# Editing a helical minibinder against a Nostoc protein

The target was a low-complexity protein from the cyanobacterium Nostoc, or possibly one domain of it. Its binding site consisted mostly of loops, with a small helical patch, and mixed charged and polar side chains with a few hydrophobic ones.

Target sequence: MDVEELLQRYAAGERDFSFINIEGSDELYRANLSGINLSNSSLGEIFMEGSNLSGANLKGTQLGQTCLRNTSLRGADLTGADLRHANLDGADLTDAKLTNACLRNVVMRGANLTDADLTGAEIEFIQEMVKDSIFCRTIMPDGSIYNGTI

The starting design was a 91-residue minibinder that laid two helices across this site.

Starting sequence: MTLREQWIQKNLELYDMRSDAYDELRDLYDELNALKDIQKKYGLEKDPEVNGMKEDVLSQIDAVTRVKKFIDRKMAEVYEIIMEIIKEENQ

Folding the sequences together gives this model.
């Protein structure tokens, strides 16, 4: 499926785009996709900077090497999503479910992880890669609740 | 500087290069969208000059995307080195 078709169908009221493939080079730059169901879809390497994915169902979605800078992911369900090498700088992950997500080599400087659930997520917290992020009532990969900076 | 710190610095340099590519992509997509807006406003969807300008922008997007993909591969390689160093330090 190409991005133009997806955006047209979304504007027409469709929300179920599970199990689709969008190839790299396509872009969803500053797109409004709130509440979209992209579960088990493949969006690897796509440029999505500034997009609104609030409340999106992203369970099991392939998001490796994506640019998600300044994206709203408030309340999004990223359970089991593959975010390897993604850029989440400035992303709003408030209330996001990242349970069992793969976050290897993710950068998220200035991201908001307030009330986010990282239980079981695969991530190494390297200070420079998460600098200025907000961890407030954030459930960490081991299940503990964290408030502070790393 | 420790070996871990040296490799983390290399990863951050690659990260900054990728961020520059992302900044360039943002600007190119803004230009592409401006051309699409002109086409819609003035009914120029089939105008060969505007379509030629869009093709030029798309070609630049492709070139920057290839650079970004090269950097992604290098970042993945460097990250695995960092993880091996951390693993050795924890033994």
């Amino acid at each position: 499926m190409d991005v133009e078709e997806l955006l047209q169908r979304y504007a027409a009221g469709e929300r179920d785009f599970s199990f689709i493939n969008i190839e790299g080079s396509d872009e969803l730059y500053r797109a409004n996709l709130s509440g979209i169901n992209l579960s088990n879809s493949s969006l690897g390497e796509i440029f999505m900077e500034g997009s609104n994915l609030s409340g999106a169902n992203l369970k099991g979605t392939q998001l490796g090497q994506t640019c998600l800078r300044n994206t709203s992911l408030r309340g999004a369900d990223l359970t089991g999503a593959d975010l390897r090498h993604a850029n989440l700088d400035g992303a709003d992950l408030t209330d996001a479910k990242l349970t069992n997500a793969c976050l290897r080599n993710v950068v998220m400087r200035g991201a908001n992880l307030t009330d986010a659930d990282l239980t079981g997520a695969e991530i190494e917290f390297i200070q420079e890669m998460v600098k200025d992020s907000i961890f407030c009532r954030t459930i960490m990969p081991d299940g503990s609740i964290y408030n502070g900076t790393i | 500087m420790t070996l871990r710190e040296q490799w983390i610095q290399k990863n951050l340099e690659l990260y900054d290069m990728r961020s520059d590519a992302y900044d360039e992509l943002r600007d190119l997509y803004d230009e592409l969208n401006a051309l699409k807006d002109i086409q819609k406003k003035y009914g120029l969807e089939k105008d060969p000059e505007v379509n030629g300008m869009k093709e030029d922008v798309l070609s630049q997007i492709d070139a920057v995307t290839r650079v970004k993909k090269f950097i992604d591969r290098k970042m993945a390689e460097v990250y695995e080195i960092i993880m091996e160093i951390i693993k050795e330090e924890n033994q």

Every structure and binding outcome described here was computed, not measured. Each mutant was compared with the parent sequence, meaning the best design up to that point.

## 1. Y22->R and D72->Y

This mutant was about as good a predicted binder as the parent sequence, which stayed in place. On the binder's first helix, Y22 had rested against target F47, C67, R69 and N87, whereas arginine kept only F47. On the second helix, Y72 added target E45 to the existing contact with Q65. The binder also shifted position, so gains and losses may have offset each other.

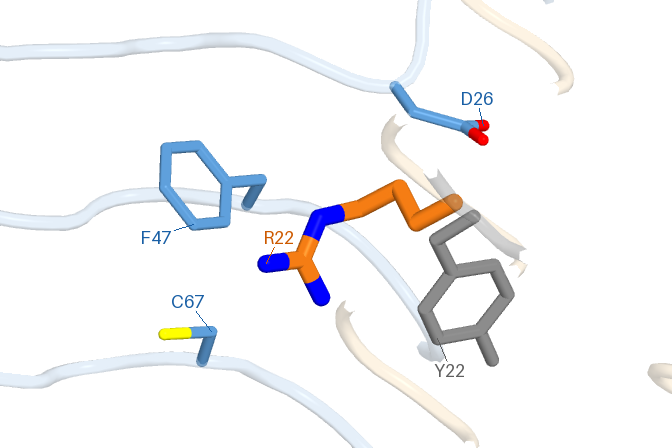
Y22->R near target D26, F47 and C67, with the old binder overlaid on the new pose, the old side chain gray, the new one orange and target residues blue. Only one of the repeated predictions is pictured each time, with dashes for its possible hydrogen bonds; only those that persist from model to model count as bonds in the text.

## 2. N11->G and Y22->S

Together, these first-helix edits made a far poorer predicted binder. Glycine lost N11's hydrogen bond to target N105, and serine retained only F47 of the tyrosine's partners. Glycine also tends to destabilize helices, so either edit could have contributed.

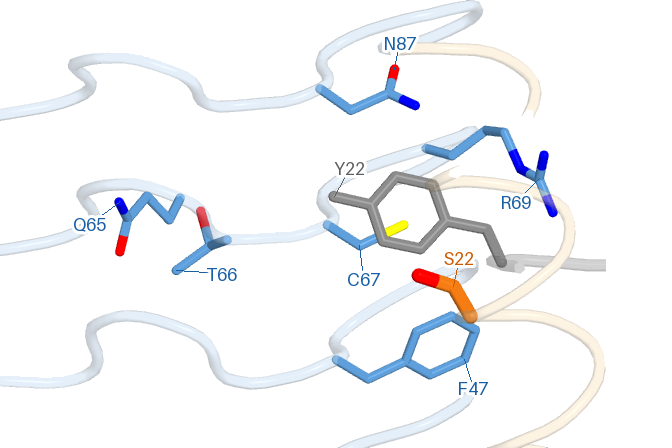
Y22->S among target F47, Q65, T66, C67, R69 and N87.

## 3. D16->E

D16->E gave a far better predicted binder and became the parent sequence. The aspartate on the first helix had only grazed target R109, while glutamate formed a salt bridge with it. One extra methylene group apparently brought the same negative charge within reach.

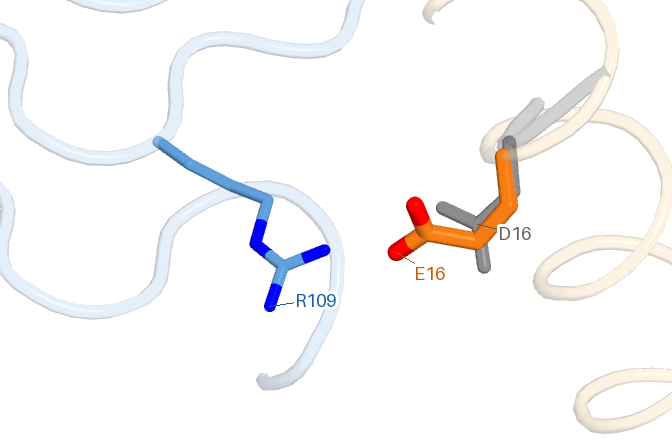
D16->E beside target R109.

## 4. Y29->A and N33->M

The result was a much poorer predicted binder. The binder's Y29, on the first helix, had covered target E27, Y29 and F47, but alanine merely brushed D26. Methionine lost N33's faint contact with target Y29. Removing the aromatic ring was a plausible cause, though neither edit was tested alone.

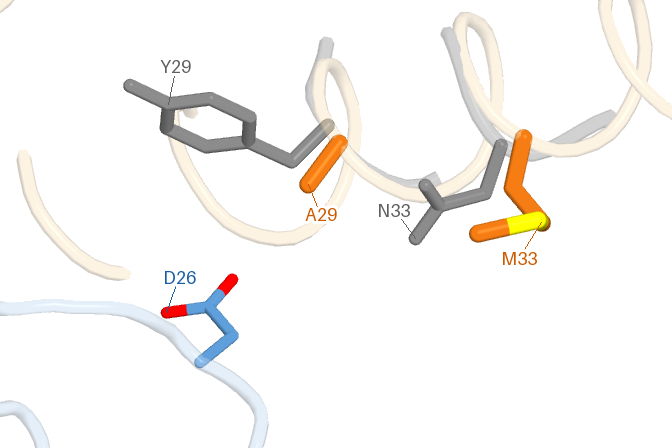
Y29->A and N33->M with target D26, the old binder overlaid on the new pose.

## 5. K69->L and E80->Q

This pair of second-helix edits also produced a far poorer predicted binder. Binder K69 had formed a salt bridge with target E45, and binder E80 another with target R104. The neutral replacements broke both, and binder D30 also lost its hydrogen bond to target Y29. Which loss mattered was unclear.

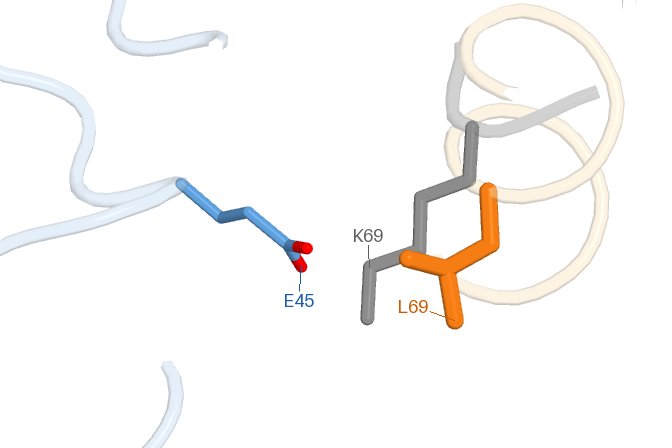
K69->L beside target E45.

## 6. D72->H

With histidine at 72, the design was a far poorer predicted binder. Aspartate had lightly touched target Q65, while histidine lay against both Q65 and E45. Farther away, binder Y15 lost its contacts with target D89 and R109. The local contacts did not explain the drop, since tyrosine had touched the same residues in mutant 1.

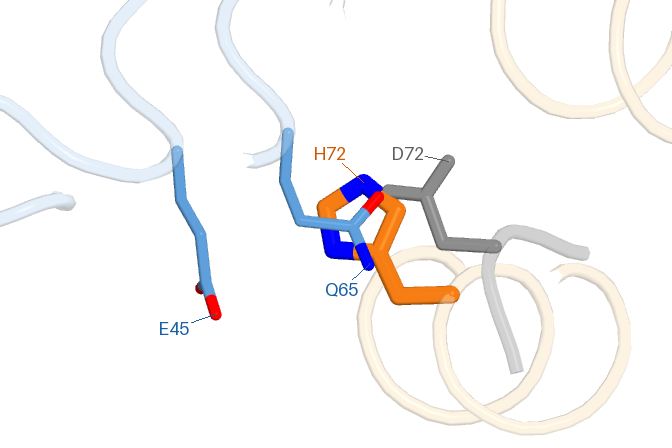
D72->H beside target E45 and Q65.

## 7. I82->T

I82->T left the design neither a clearly better nor a clearly poorer predicted binder, and was not kept. This second-helix isoleucine had only skimmed target I126, and threonine made no lasting contact. The salt bridges from binder K69 and E80 disappeared as hydrogen bonds formed elsewhere, suggesting that those bridges were replaceable.

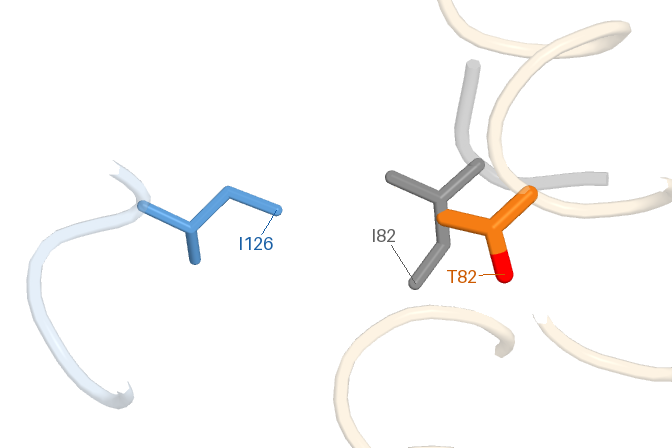
I82->T near target I126.

## 8. Y79->Q

Glutamine at 79 made for a much poorer predicted binder. The second-helix tyrosine had lain against target R104 and N105, but glutamine reached only N105. Binder E80 and I86 also lost their contacts with target R104 and E124, respectively. A broad ring probably supported this end of the interface better than a flexible chain.

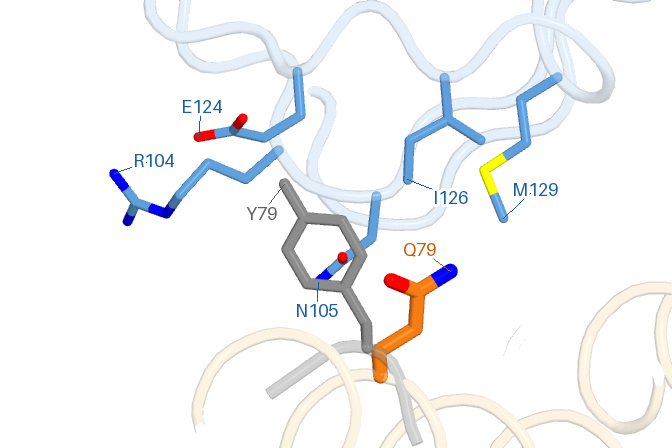
Y79->Q among target R104, N105, E124, I126 and M129.

## 9. Y22->F

The Y22->F mutant was a poorer predicted binder. Phenylalanine met the same target residues, F47, C67, R69 and N87, so the contacts offered no explanation. Tyrosine's hydroxyl may have suited these partly polar surroundings, even without a specific hydrogen bond.

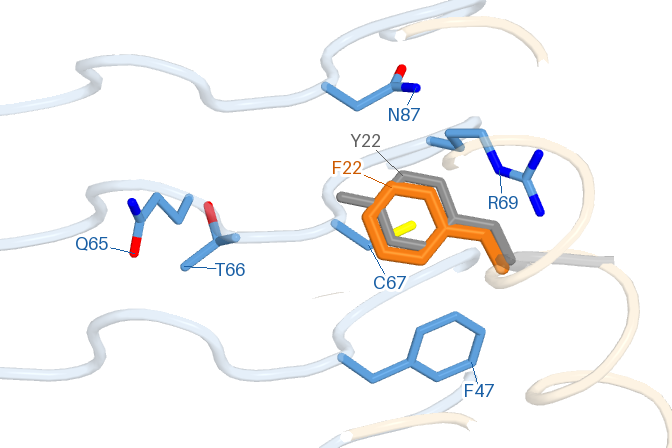
Y22->F among target F47, Q65, T66, C67, R69 and N87.

## 10. Y29->F and K69->H

These edits yielded a far poorer predicted binder. Binder F29 kept target E27 and gained S25, but left target Y29 and F47. Binder D30 lost target Y29 as well. H69 exchanged lysine's salt bridge with target E45 for a hydrogen bond and packing. As in mutant 4, a large drop accompanied lost aromatic packing, although the second edit prevented firm attribution.

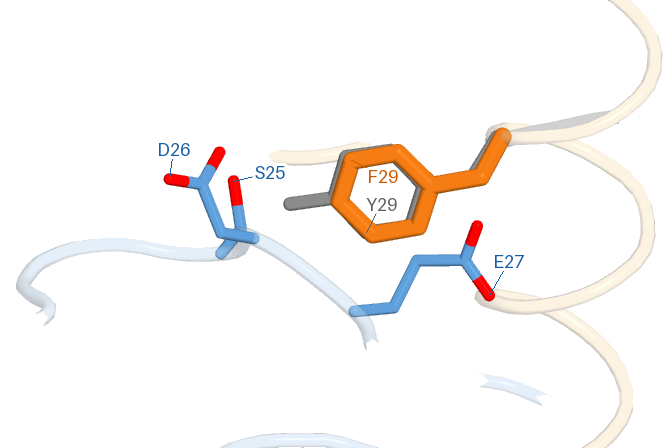
Y29->F near target S25, D26 and E27, with the old binder overlaid on the new pose.

## 11. R18->I and Y22->F

This combination was a poorer predicted binder than the parent sequence. Isoleucine gave up the hydrogen bond from R18, on the first helix, to the backbone of target H85, while F22 kept the tyrosine's partners. Y22->F alone had caused a comparable decline, so R18->I showed no clear additional cost.

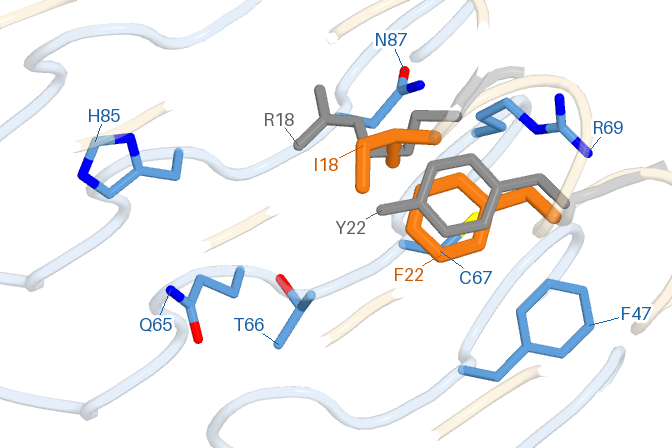
Y22->F and R18->I with target F47, Q65, T66, C67, R69, H85 and N87.

## 12. Y15->W and M75->Q

A far poorer predicted binder came from this pair. Y15, on the first helix, had hydrogen-bonded to target D89 and packed against V107 and R109. Tryptophan kept V107 and gained N87 but lost the others, perhaps because its larger ring fitted awkwardly. Position 75, on the second helix, only brushed target N105 before and after, though that edit could still have contributed.

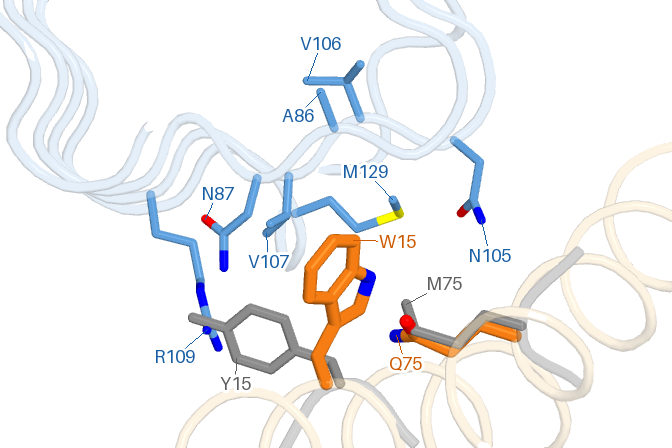
Y15->W and M75->Q with target A86, N87, N105, V106, V107, R109 and M129.

## 13. Y15->F and M83->Q

This mutant was a better predicted binder, and both edits entered the parent sequence. F15 gave up target D89 and R109, settling against N105, V107 and M129. Without a hydroxyl, the ring may have suited that more hydrophobic spot. On the second helix, Q83 kept only a trace of methionine's packing against target E124 and I126. Binder N11 and S19 also gained hydrogen bonds to target N105 and R69, respectively. Neither edit could be credited alone.

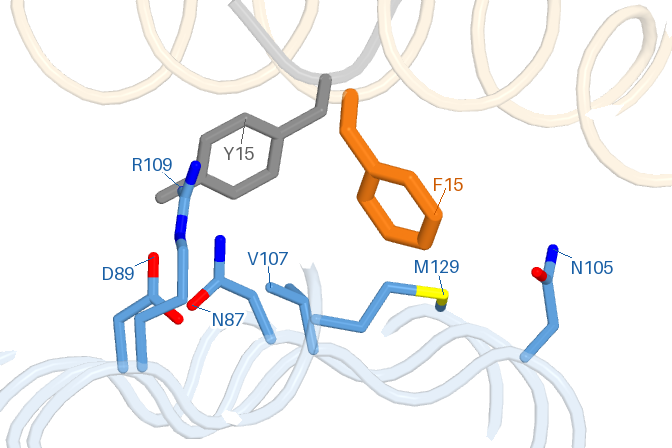
Y15->F among target N87, D89, N105, V107, R109 and M129.

## 14. Y79->R

Y79->R turned the design into a far poorer predicted binder. Tyrosine had been nestled among target H85, R104, N105 and E124, hydrogen-bonding to E124. With arginine, the complex could not be modelled reliably, leaving the new contacts unknown. Losing the ring and placing positive charge near R104 were possible causes.

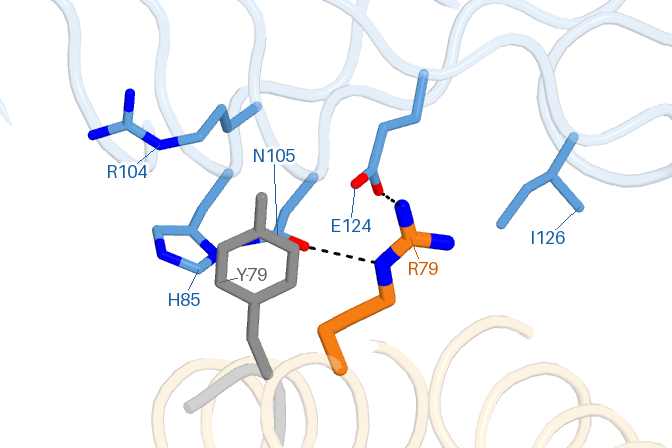
Y79->R with target H85, R104, N105, E124 and I126.

## 15. D72->N

Asparagine at 72 gave a better predicted binder and was carried forward. Aspartate had simply rested against target Q65. N72 kept that contact, hydrogen-bonded to Q65 through its own backbone and added a hydrogen bond to target E45. Its amide could donate a hydrogen bond to a carboxylate that aspartate would tend to repel. Given the result with histidine, removing the charge was probably not sufficient by itself.

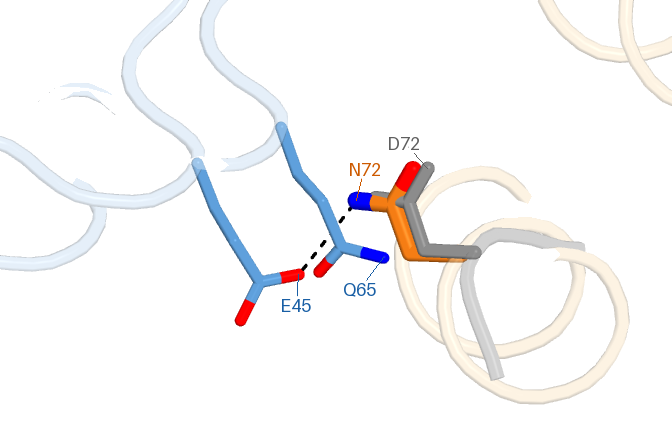
D72->N beside target E45 and Q65.

## 16. N72->S and Y79->F

The two edits made a much poorer predicted binder. S72 hydrogen-bonded to target Q65 but lost E45, and F79 kept its packing but lost the hydrogen bond to target E124. Binder L12 and F15 also parted from target M129. Both lost bonds to glutamates may have mattered, but their effects were not separated.

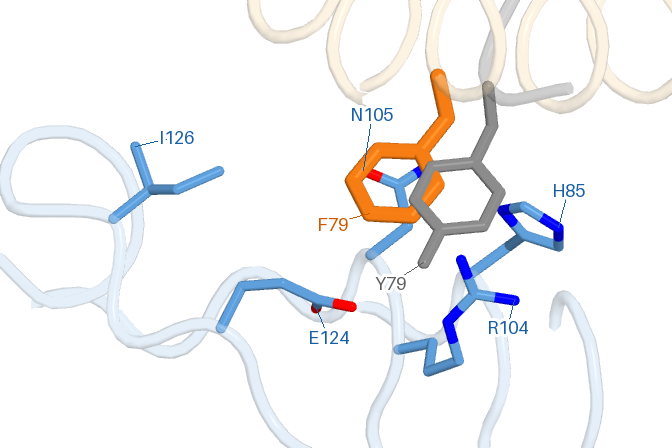
Y79->F among target H85, R104, N105, E124 and I126.

## The final design

Mutant 15 was the best overall, carrying Y15->F, D16->E, D72->N and M83->Q. It was a far better predicted binder than the starting design, with a confidently modelled interface.

Final sequence: MTLREQWIQKNLELFEMRSDAYDELRDLYDELNALKDIQKKYGLEKDPEVNGMKEDVLSQIDAVTRVKKFINRKMAEVYEIIQEIIKEENQ

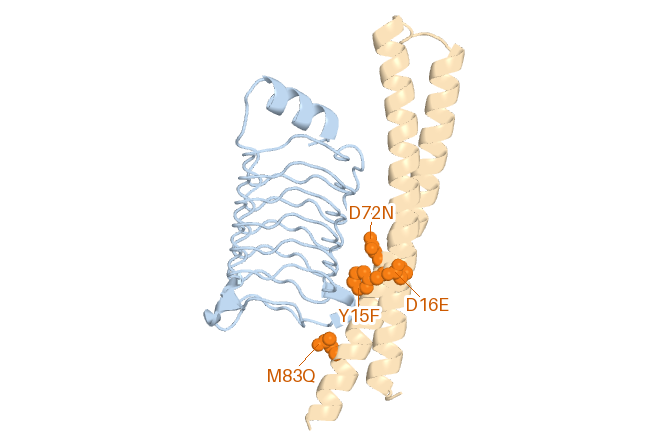
The final complex, with the target pale blue, the binder pale orange and side chains that differ from the start as orange spheres.

## What this target wants

On the binder's first helix, the predictions favored a glutamate at 16, long enough to reach target R109, and tyrosine over phenylalanine at 22, against target F47, C67, R69 and N87. Evidence from paired edits also supported tyrosine at 29, over target Y29 and F47, and phenylalanine at 15, against target V107 and M129.

On the second helix, they favored asparagine at 72, bonding to target E45 and Q65, and tyrosine at 79, between target R104 and E124. Position 82 tolerated a polar replacement.

The predictions argued against histidine at 72 and glutamine or arginine at 79. Less certainly, they discouraged tryptophan at 15 and small residues at 22 or 29. Overall, they favored keeping the aromatic contacts and finely adjusting the length and charge of the polar side chains around them.